The target was an HNH nuclease domain-containing protein from Mycobacteriales.

Target sequence: MVTLPPTVPDRVVEAFWAKVVQASSPDGCWIFTGAISSPDGYGRINFRVDGKQYSVSAHRFALMLSGVDIADAEVVADHRCNEPLCVRVGCTHVIASTRAANMGYASRTGRARGTRPGLDTQTRSRVQRSRDVRAAVADGWDETAYRLAAQRPVNPLGQPSLFDTPRNVSRKREP

Starting binder sequence: MRELRKAINSYSQVAEIFGLALAAIEAGTYRQGQSPEDAVGSYERILERLEEKIARLEREEARQ

The two are predicted to dock like this:
Amino acid sequence: MVTLPPTVPDRVVEAFWAKVVQASSPDGCWIFTGAISSPDGYGRINFRVDGKQYSVSAHRFALMLSGVDIADAEVVADHRCNEPLCVRVGCTHVIASTRAANMGYASRTGRARGTRPGLDTQTRSRVQRSRDVRAAVADGWDETAYRLAAQRPVNPLGQPSLFDTPRNVSRKREP
Amino acid sequence: MRELRKAINSYSQVAEIFGLALAAIEAGTYRQGQSPEDAVGSYERILERLEEKIARLEREEARQ
Repeated sequence: MVTLPPTVPDRVVEAFWAKVVQASSPDGCWIFTGAISSPDGYGRINFRVDGKQYSVSAHRFALMLSGVDIADAEVVADHRCNEPLCVRVGCTHVIASTRAANMGYASRTGRARGTRPGLDTQTRSRVQRSRDVRAAVADGWDETAYRLAAQRPVNPLGQPSLFDTPRNVSRKREP
Repeated sequence: MRELRKAINSYSQVAEIFGLALAAIEAGTYRQGQSPEDAVGSYERILERLEEKIARLEREEARQ
């Protein structure tokens, strides 16, 4: 459950969009280039309203802006594009779903298995992947740089993930 | 101009999200805590400021 101010100031919304880089293709991702959460690799915005600090993941902030009640505990955000930094709301990108439907989908399809947690020594960390993606588009969209950063092959034997082991990644407990 | 292109892209992104919020309001599925009236007002102000920024950047480009 996320805490939100009664009204989000215009300045916060403007600052949010100023950090978003749009892919060149018509149905491409919109990449958030601000802060990155550890260990999940999602984008994050932090802001103050009337002296109180608020923190929201970037893709859930975009859902809120589209009219979704992200404070509802039954609402979860799902990246259909599989890009944690994407903040584009739409059926092929970031959607709101129910907790039950989201769990059933992952269990039934097995598609989440290809990027599943727990393959420590064979995968780049989620945070490091997000950092690489952010760097790839820092000066504007670059399709080749994005693809290299986002889709670098995972070799189960001997991947450079040895330099980015999960043991070094702090995991924040989310309320 | 990279700055002009970025401002135009931001305008497009805000307009797209605003369209989704308006559709949700019309369909009765708008569910966030901020009132629909406040949200619409915010989007309109932000789009207006982006239009002003775009116009300024276009004038600067024309002086080049």

All structures and binding outcomes described here were predicted from modelled interfaces, and none was measured.

## Mutant 1: G33Q

G33Q behaved in the predictions as a greatly improved binder relative to the starting design. Gly33, in the binder's loop, had no steady target contact, whereas glutamine grazed target Leu4, Pro5, Pro6 and Ala71. Such light contacts hardly explained so large a gain, and replacing glycine may also have restrained the loop. This mutant became the incumbent.

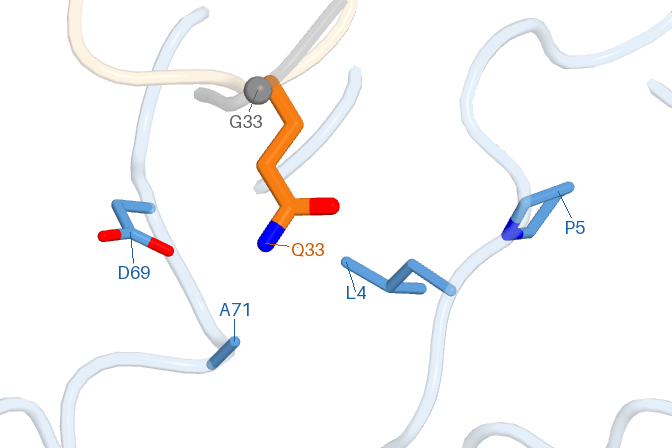
G33Q beside target Leu4, Pro5, Asp69 and Ala71, with the old side chain gray, the new one orange and target residues blue. Each close-up shows one of several predicted models, with close polar atoms joined by dashes; the text goes by what most predictions agree on, which may be fewer bonds.

## Mutant 2: I46E

For I46E, the predicted binding verdict was strongly unfavorable. Ile46, in the binder's second helix, had rested against target Asp10, Val13 and Glu14. The mutant adopted a different pose, with its glutamate against target Cys91. The original site probably disfavored a negative charge placed between acidic neighbors at the expense of hydrophobic packing.

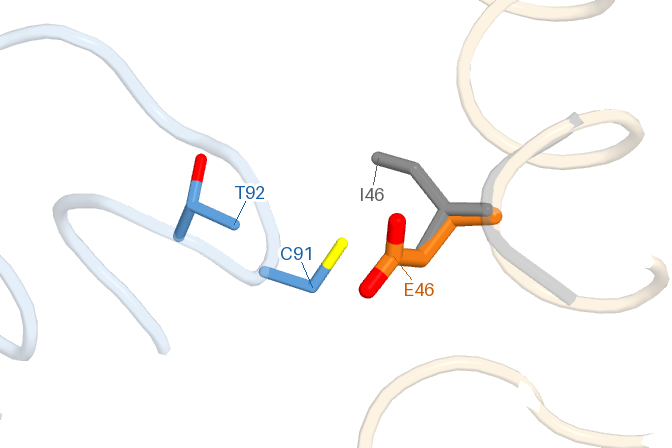
I46E with target Cys91 and Thr92, the old binder superimposed on the new pose.

## Mutant 3: E16M

With E16M, recognition of the target was predicted to deteriorate sharply. Glu16, in the binder's first helix, had lain against target Trp30 and formed a salt bridge with target Arg88. The mutant could not be placed reliably, plausibly because methionine preserved length but not the complementary charge.

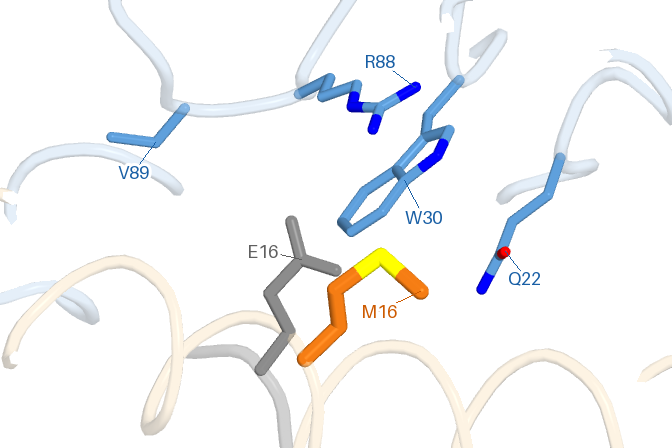
E16M with target Gln22, Trp30, Arg88 and Val89.

## Mutant 4: Q33L

Q33L was modelled as a compromised binder relative to the incumbent. Leucine packed against target Pro6, which glutamine had only brushed, and binder Arg31 and Gln34 gained backbone hydrogen bonds to target Asp69 and Pro6, respectively. However, binder Gln32 and Gln34 lost their bonds to the backbone of target Gly67 and Val8. The rearranged loop apparently fitted less well, and Gln33 was kept.

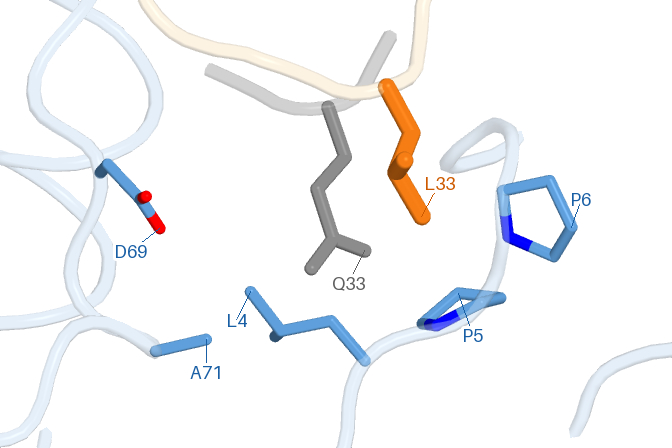
Q33L with target Leu4, Pro5, Pro6, Asp69 and Ala71.

## Mutant 5: E16W

The computed binding verdict on E16W was strongly unfavorable. No dependable pose emerged. Tryptophan could in principle pack against target Trp30, as glutamate had, but it was much bulkier and could not replace the salt bridge to target Arg88.

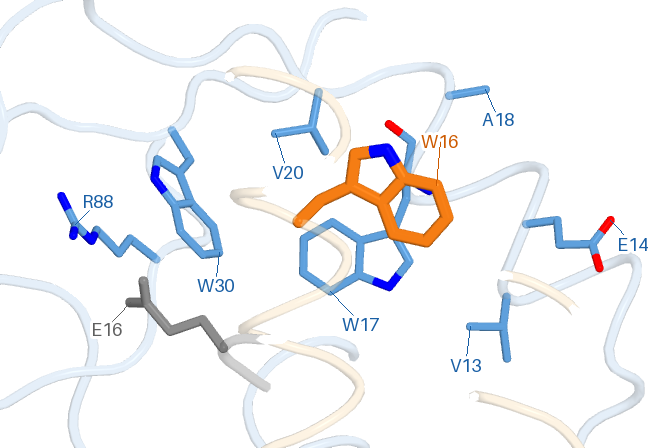
E16W superimposed on the incumbent's pose, with target Val13, Glu14, Trp17, Ala18, Val20, Trp30 and Arg88.

## Mutant 6: A24L

With A24L, predicted recognition deteriorated greatly. Ala24, in the binder's first helix, had only skimmed target Ser66. Leucine reached target Gly67, but binder Arg31 and Gln32 lost their backbone hydrogen bonds to that residue, and Arg31 no longer lay against target Asp69. The larger side chain probably crowded the binder's loop away from the target.

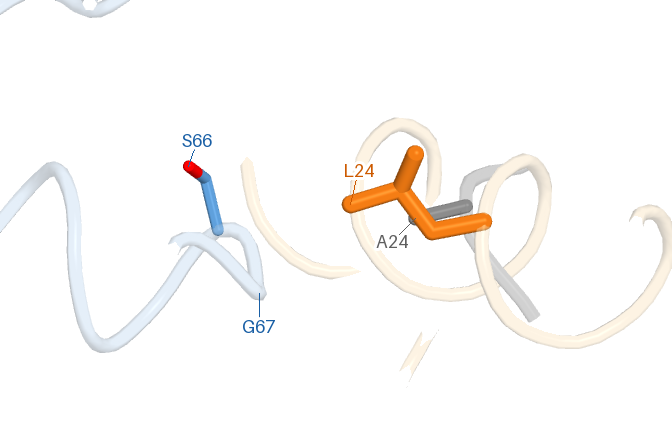
A24L with target Ser66 and Gly67.

## Mutant 7: Q32A

Q32A behaved as an improved binder in the model. Gln32, in the binder's loop, had packed against target Met64 and Gly67. Alanine gave up the Met64 contact but retained both the packing and the backbone hydrogen bond at Gly67, suggesting that this position worked mainly through its backbone. The mutant, carrying G33Q/Q32A, became the incumbent.

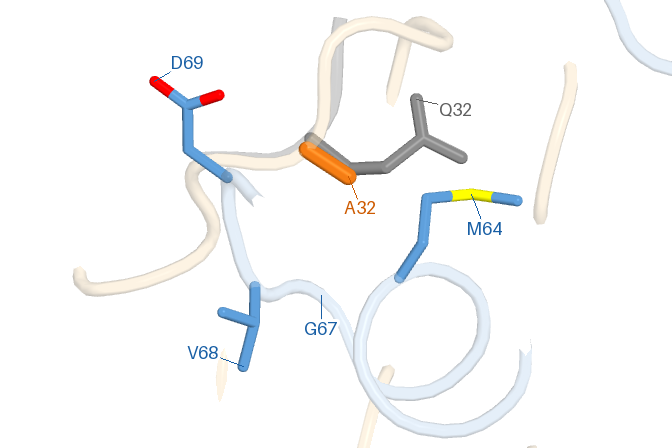
Q32A with target Met64, Gly67, Val68 and Asp69.

## Mutant 8: N9K

For N9K, the predicted binding verdict was neutral. Asparagine and lysine at this first-helix position both made only glancing contact with target Gln22. Elsewhere, binder Gln33 gained packing against target Leu4 and Met64 and a hydrogen bond to the Pro5 backbone, while binder Gln13 and Ile17 lost packing against target Val20 and Trp30, respectively. These shifts may have offset each other, and Asn9 was kept.

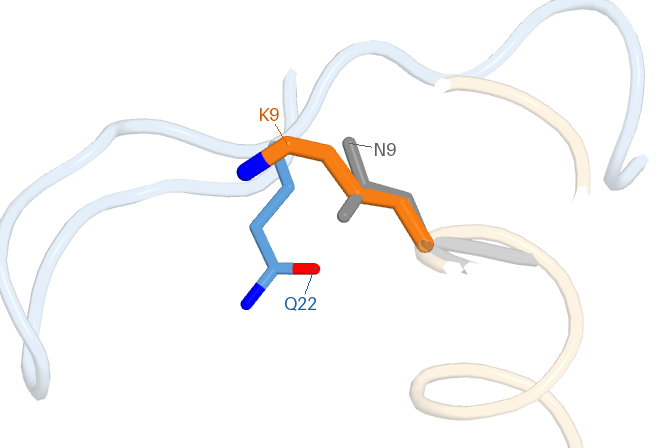
N9K with target Gln22.

## Mutant 9: E16V

Recognition was expected to deteriorate severely with E16V. The model found no trustworthy placement for the mutant. Valine lacked the reach and charge with which glutamate had engaged target Trp30 and Arg88, and its branched side chain may also have suited the helix poorly.

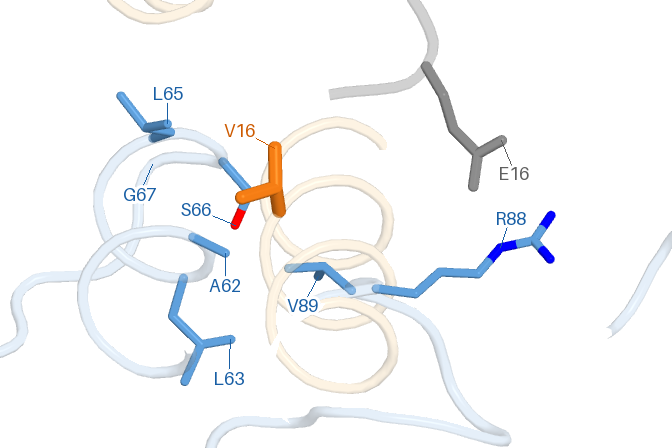
E16V superimposed on the incumbent's pose, with target Ala62, Leu63, Leu65, Ser66, Gly67, Arg88 and Val89.

## Mutant 10: E16A

E16A was predicted to be a severely compromised binder. Its position on the target was again uncertain. Because alanine is small and favors helices, crowding and helix disruption were unlikely causes, which pointed to the loss of glutamate's contacts with target Arg88 and Trp30.

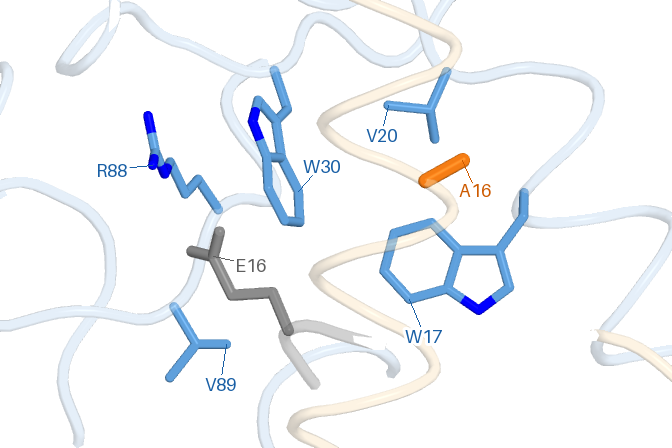
E16A superimposed on the incumbent's pose, with target Trp17, Val20, Trp30, Arg88 and Val89.

## Mutant 11: S42Q

The modelled binding verdict on S42Q was neutral. Ser42, in the binder's second helix, had hydrogen-bonded to target Asp10. Glutamine preserved that bond and added another to the backbone of target Val8. Binder Lys6 also gained packing against target Ala18, while binder Ile46 lost it at target Asp10. The longer polar side chain brought no evident net benefit and was not carried forward.

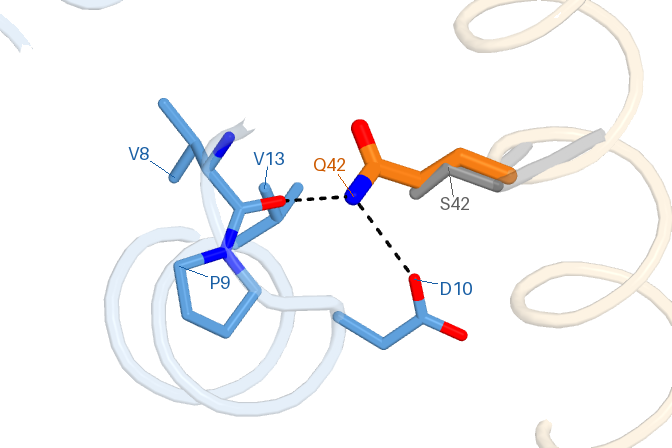
S42Q with target Val8, Pro9, Asp10 and Val13.

## Mutant 12: L20V

With L20V, recognition was predicted to continue essentially unaltered. Leu20, in the binder's first helix, had covered target Ser66 and Val89. The shorter valine reached only Ser66, and binder Ile17 lost its contact with target Trp30. The site seemed to tolerate a smaller hydrophobic residue, but the incumbent kept leucine.

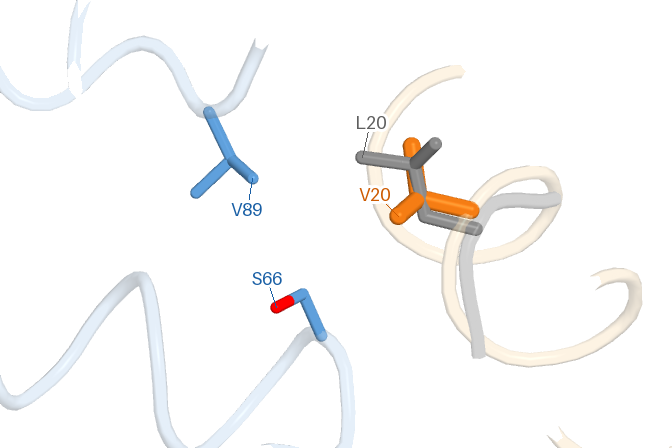
L20V with target Ser66 and Val89.

## Mutant 13: Y43H

Y43H behaved as an improved binder in the predictions. Like tyrosine, histidine at this second-helix position lay against target Leu65 and hydrogen-bonded to its backbone, so the local contacts did not explain the gain. Elsewhere, binder Lys6 gained hydrogen bonds to the backbone of target Trp17 and Val20 and packing against Ala18, while binder Ile46 lost contact with target Asp10. The smaller ring may have let the helices settle differently. The incumbent now carried G33Q/Q32A/Y43H.

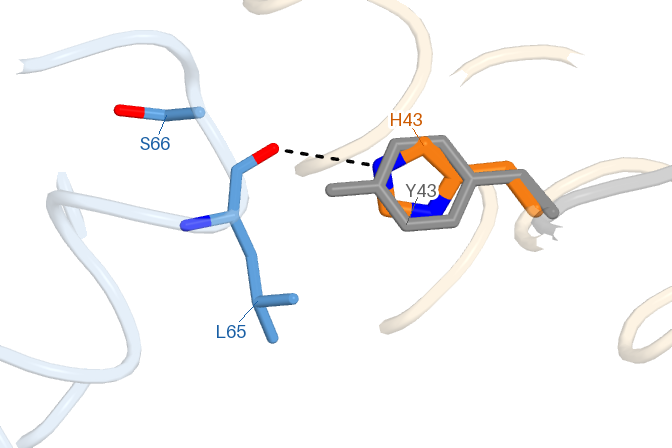
Y43H with target Leu65 and Ser66.

## Mutant 14: R2L

For R2L, the computed binding verdict was strongly unfavorable. No reliable pose was obtained, although Arg2, near the binder's amino terminus, had only brushed target Asp139 in the incumbent. That contact was too slight to explain the result, though a loss of longer-range charge attraction may have contributed.

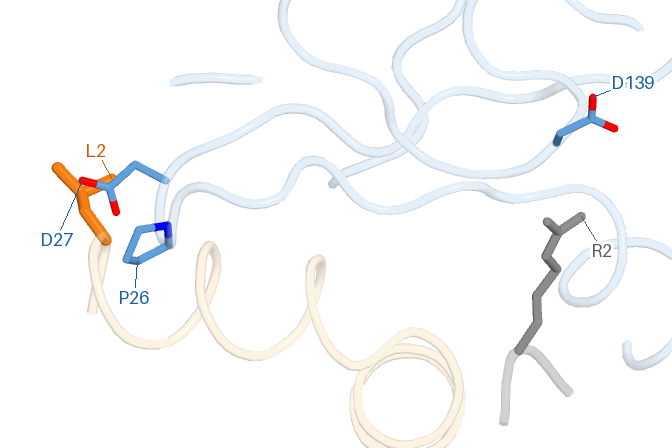
R2L superimposed on the incumbent's pose, with target Pro26, Asp27 and Asp139.

## Mutant 15: E16T

With E16T, modelled recognition deteriorated sharply. The mutant could not be positioned with confidence. Threonine was polar but short and uncharged, so polarity alone appeared insufficient to replace glutamate beside target Trp30 and Arg88.

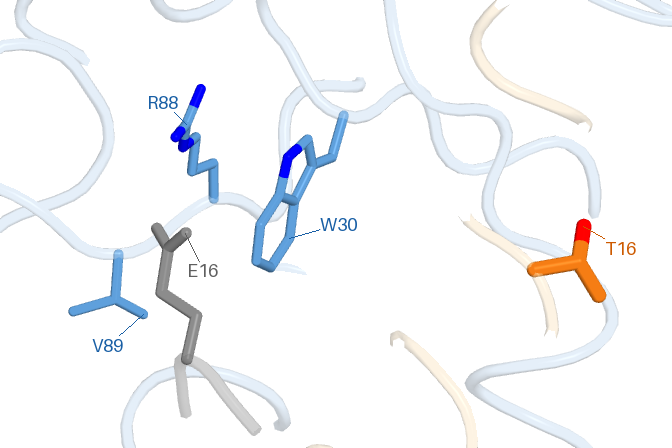
E16T superimposed on the incumbent's pose, with target Trp30, Arg88 and Val89.

## Mutant 16: I17L

I17L was predicted to bind about as well as the incumbent. Ile17, in the binder's first helix, had nestled among target Trp17, Trp30, Leu65, Ser66 and Val89. Leucine exchanged the Trp30 and Val89 contacts for target Ala62. Binder Leu20 also lost contact with target Ser66, as did binder Gln33 with target Leu4 and the Pro5 backbone. This largely hydrophobic patch apparently accepted either isomer, and isoleucine was retained.

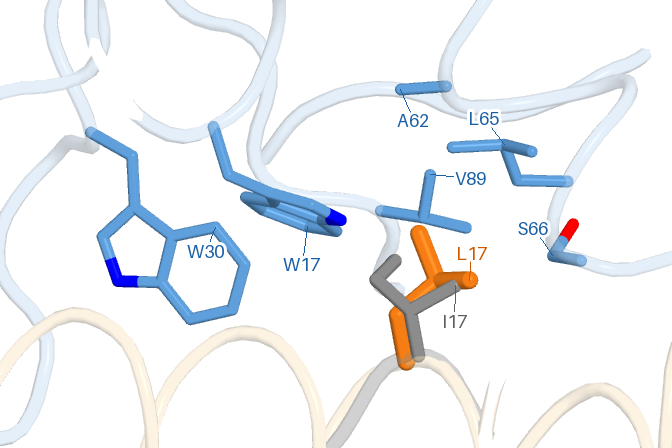
I17L with target Trp17, Trp30, Ala62, Leu65, Ser66 and Val89.

## Mutant 17: I46M

The predicted binding verdict on I46M was neutral. Methionine rested against target Val13 and Glu14, as isoleucine had. Binder Gln34 gained packing against target Val8, while binder Ser42 lost its hydrogen bond to target Asp10. Together with I46E, this suggested that hydrophobic character mattered more here than exact shape. The change was not adopted.

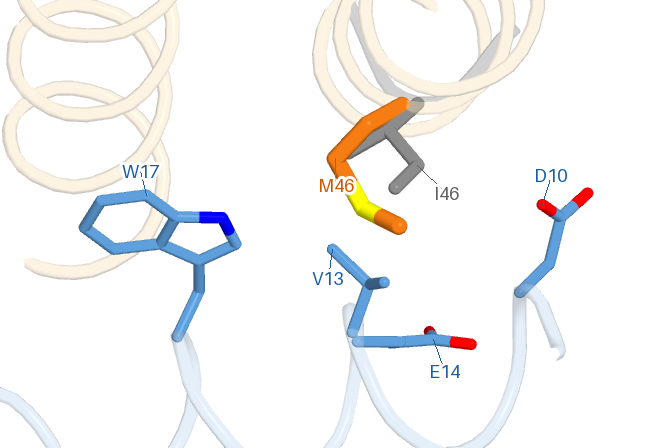
I46M with target Asp10, Val13, Glu14 and Trp17.

## Mutant 18: R49H

With R49H, recognition was expected to remain much the same. Arg49, in the binder's second helix, had formed salt bridges with target Asp10 and Glu14, whereas histidine hydrogen-bonded to Glu14. Those bridges seemed dispensable, perhaps because binder Arg45 also paired with target Asp10. The incumbent was unchanged.

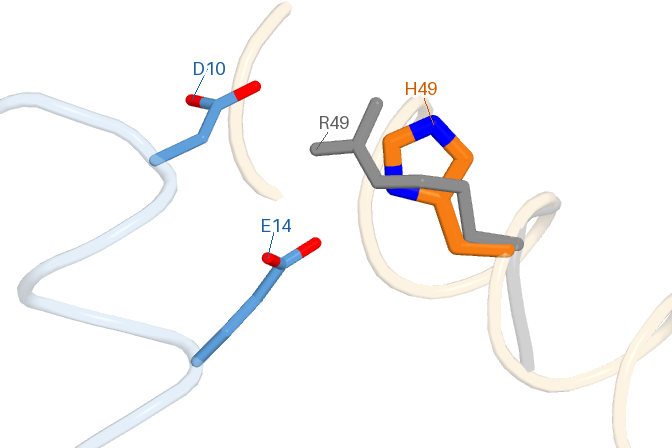
R49H with target Asp10 and Glu14.

## Final design and target preferences

The best design carried G33Q/Q32A/Y43H. It had a confidently modelled interface and was predicted to bind far better than the starting design.

Final binder sequence: MRELRKAINSYSQVAEIFGLALAAIEAGTYRAQQSPEDAVGSHERILERLEEKIARLEREEARQ

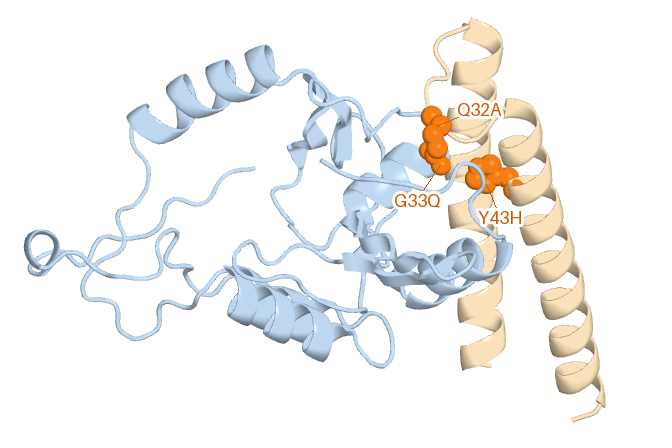
The whole final complex, with the target pale blue, the binder pale orange and side chains differing from the start as orange spheres.

In the binder's first helix, the predictions favored glutamate at position 16, against target Trp30 and Arg88, and aliphatic residues at 17 and 20, over the patch around target Trp17, Leu65 and Ser66. Arginine was strongly preferred to leucine at binder position 2, for unclear reasons.

In the binder's loop, they favored backbone pairing with target Gly67, alanine at position 32, and glutamine at 33 beside target Leu4, Pro5 and Met64. In the second helix, they favored histidine over tyrosine at 43, against target Leu65, and isoleucine or methionine at 46, against target Val13 and Glu14. Binder positions 9, 42 and 49 tolerated the polar alternatives tried.

The predictions argued against uncharged replacements for binder Glu16, an acidic residue at 46, and leucine at 24 or 33, where it was accompanied by a loss of backbone pairing with target Gly67.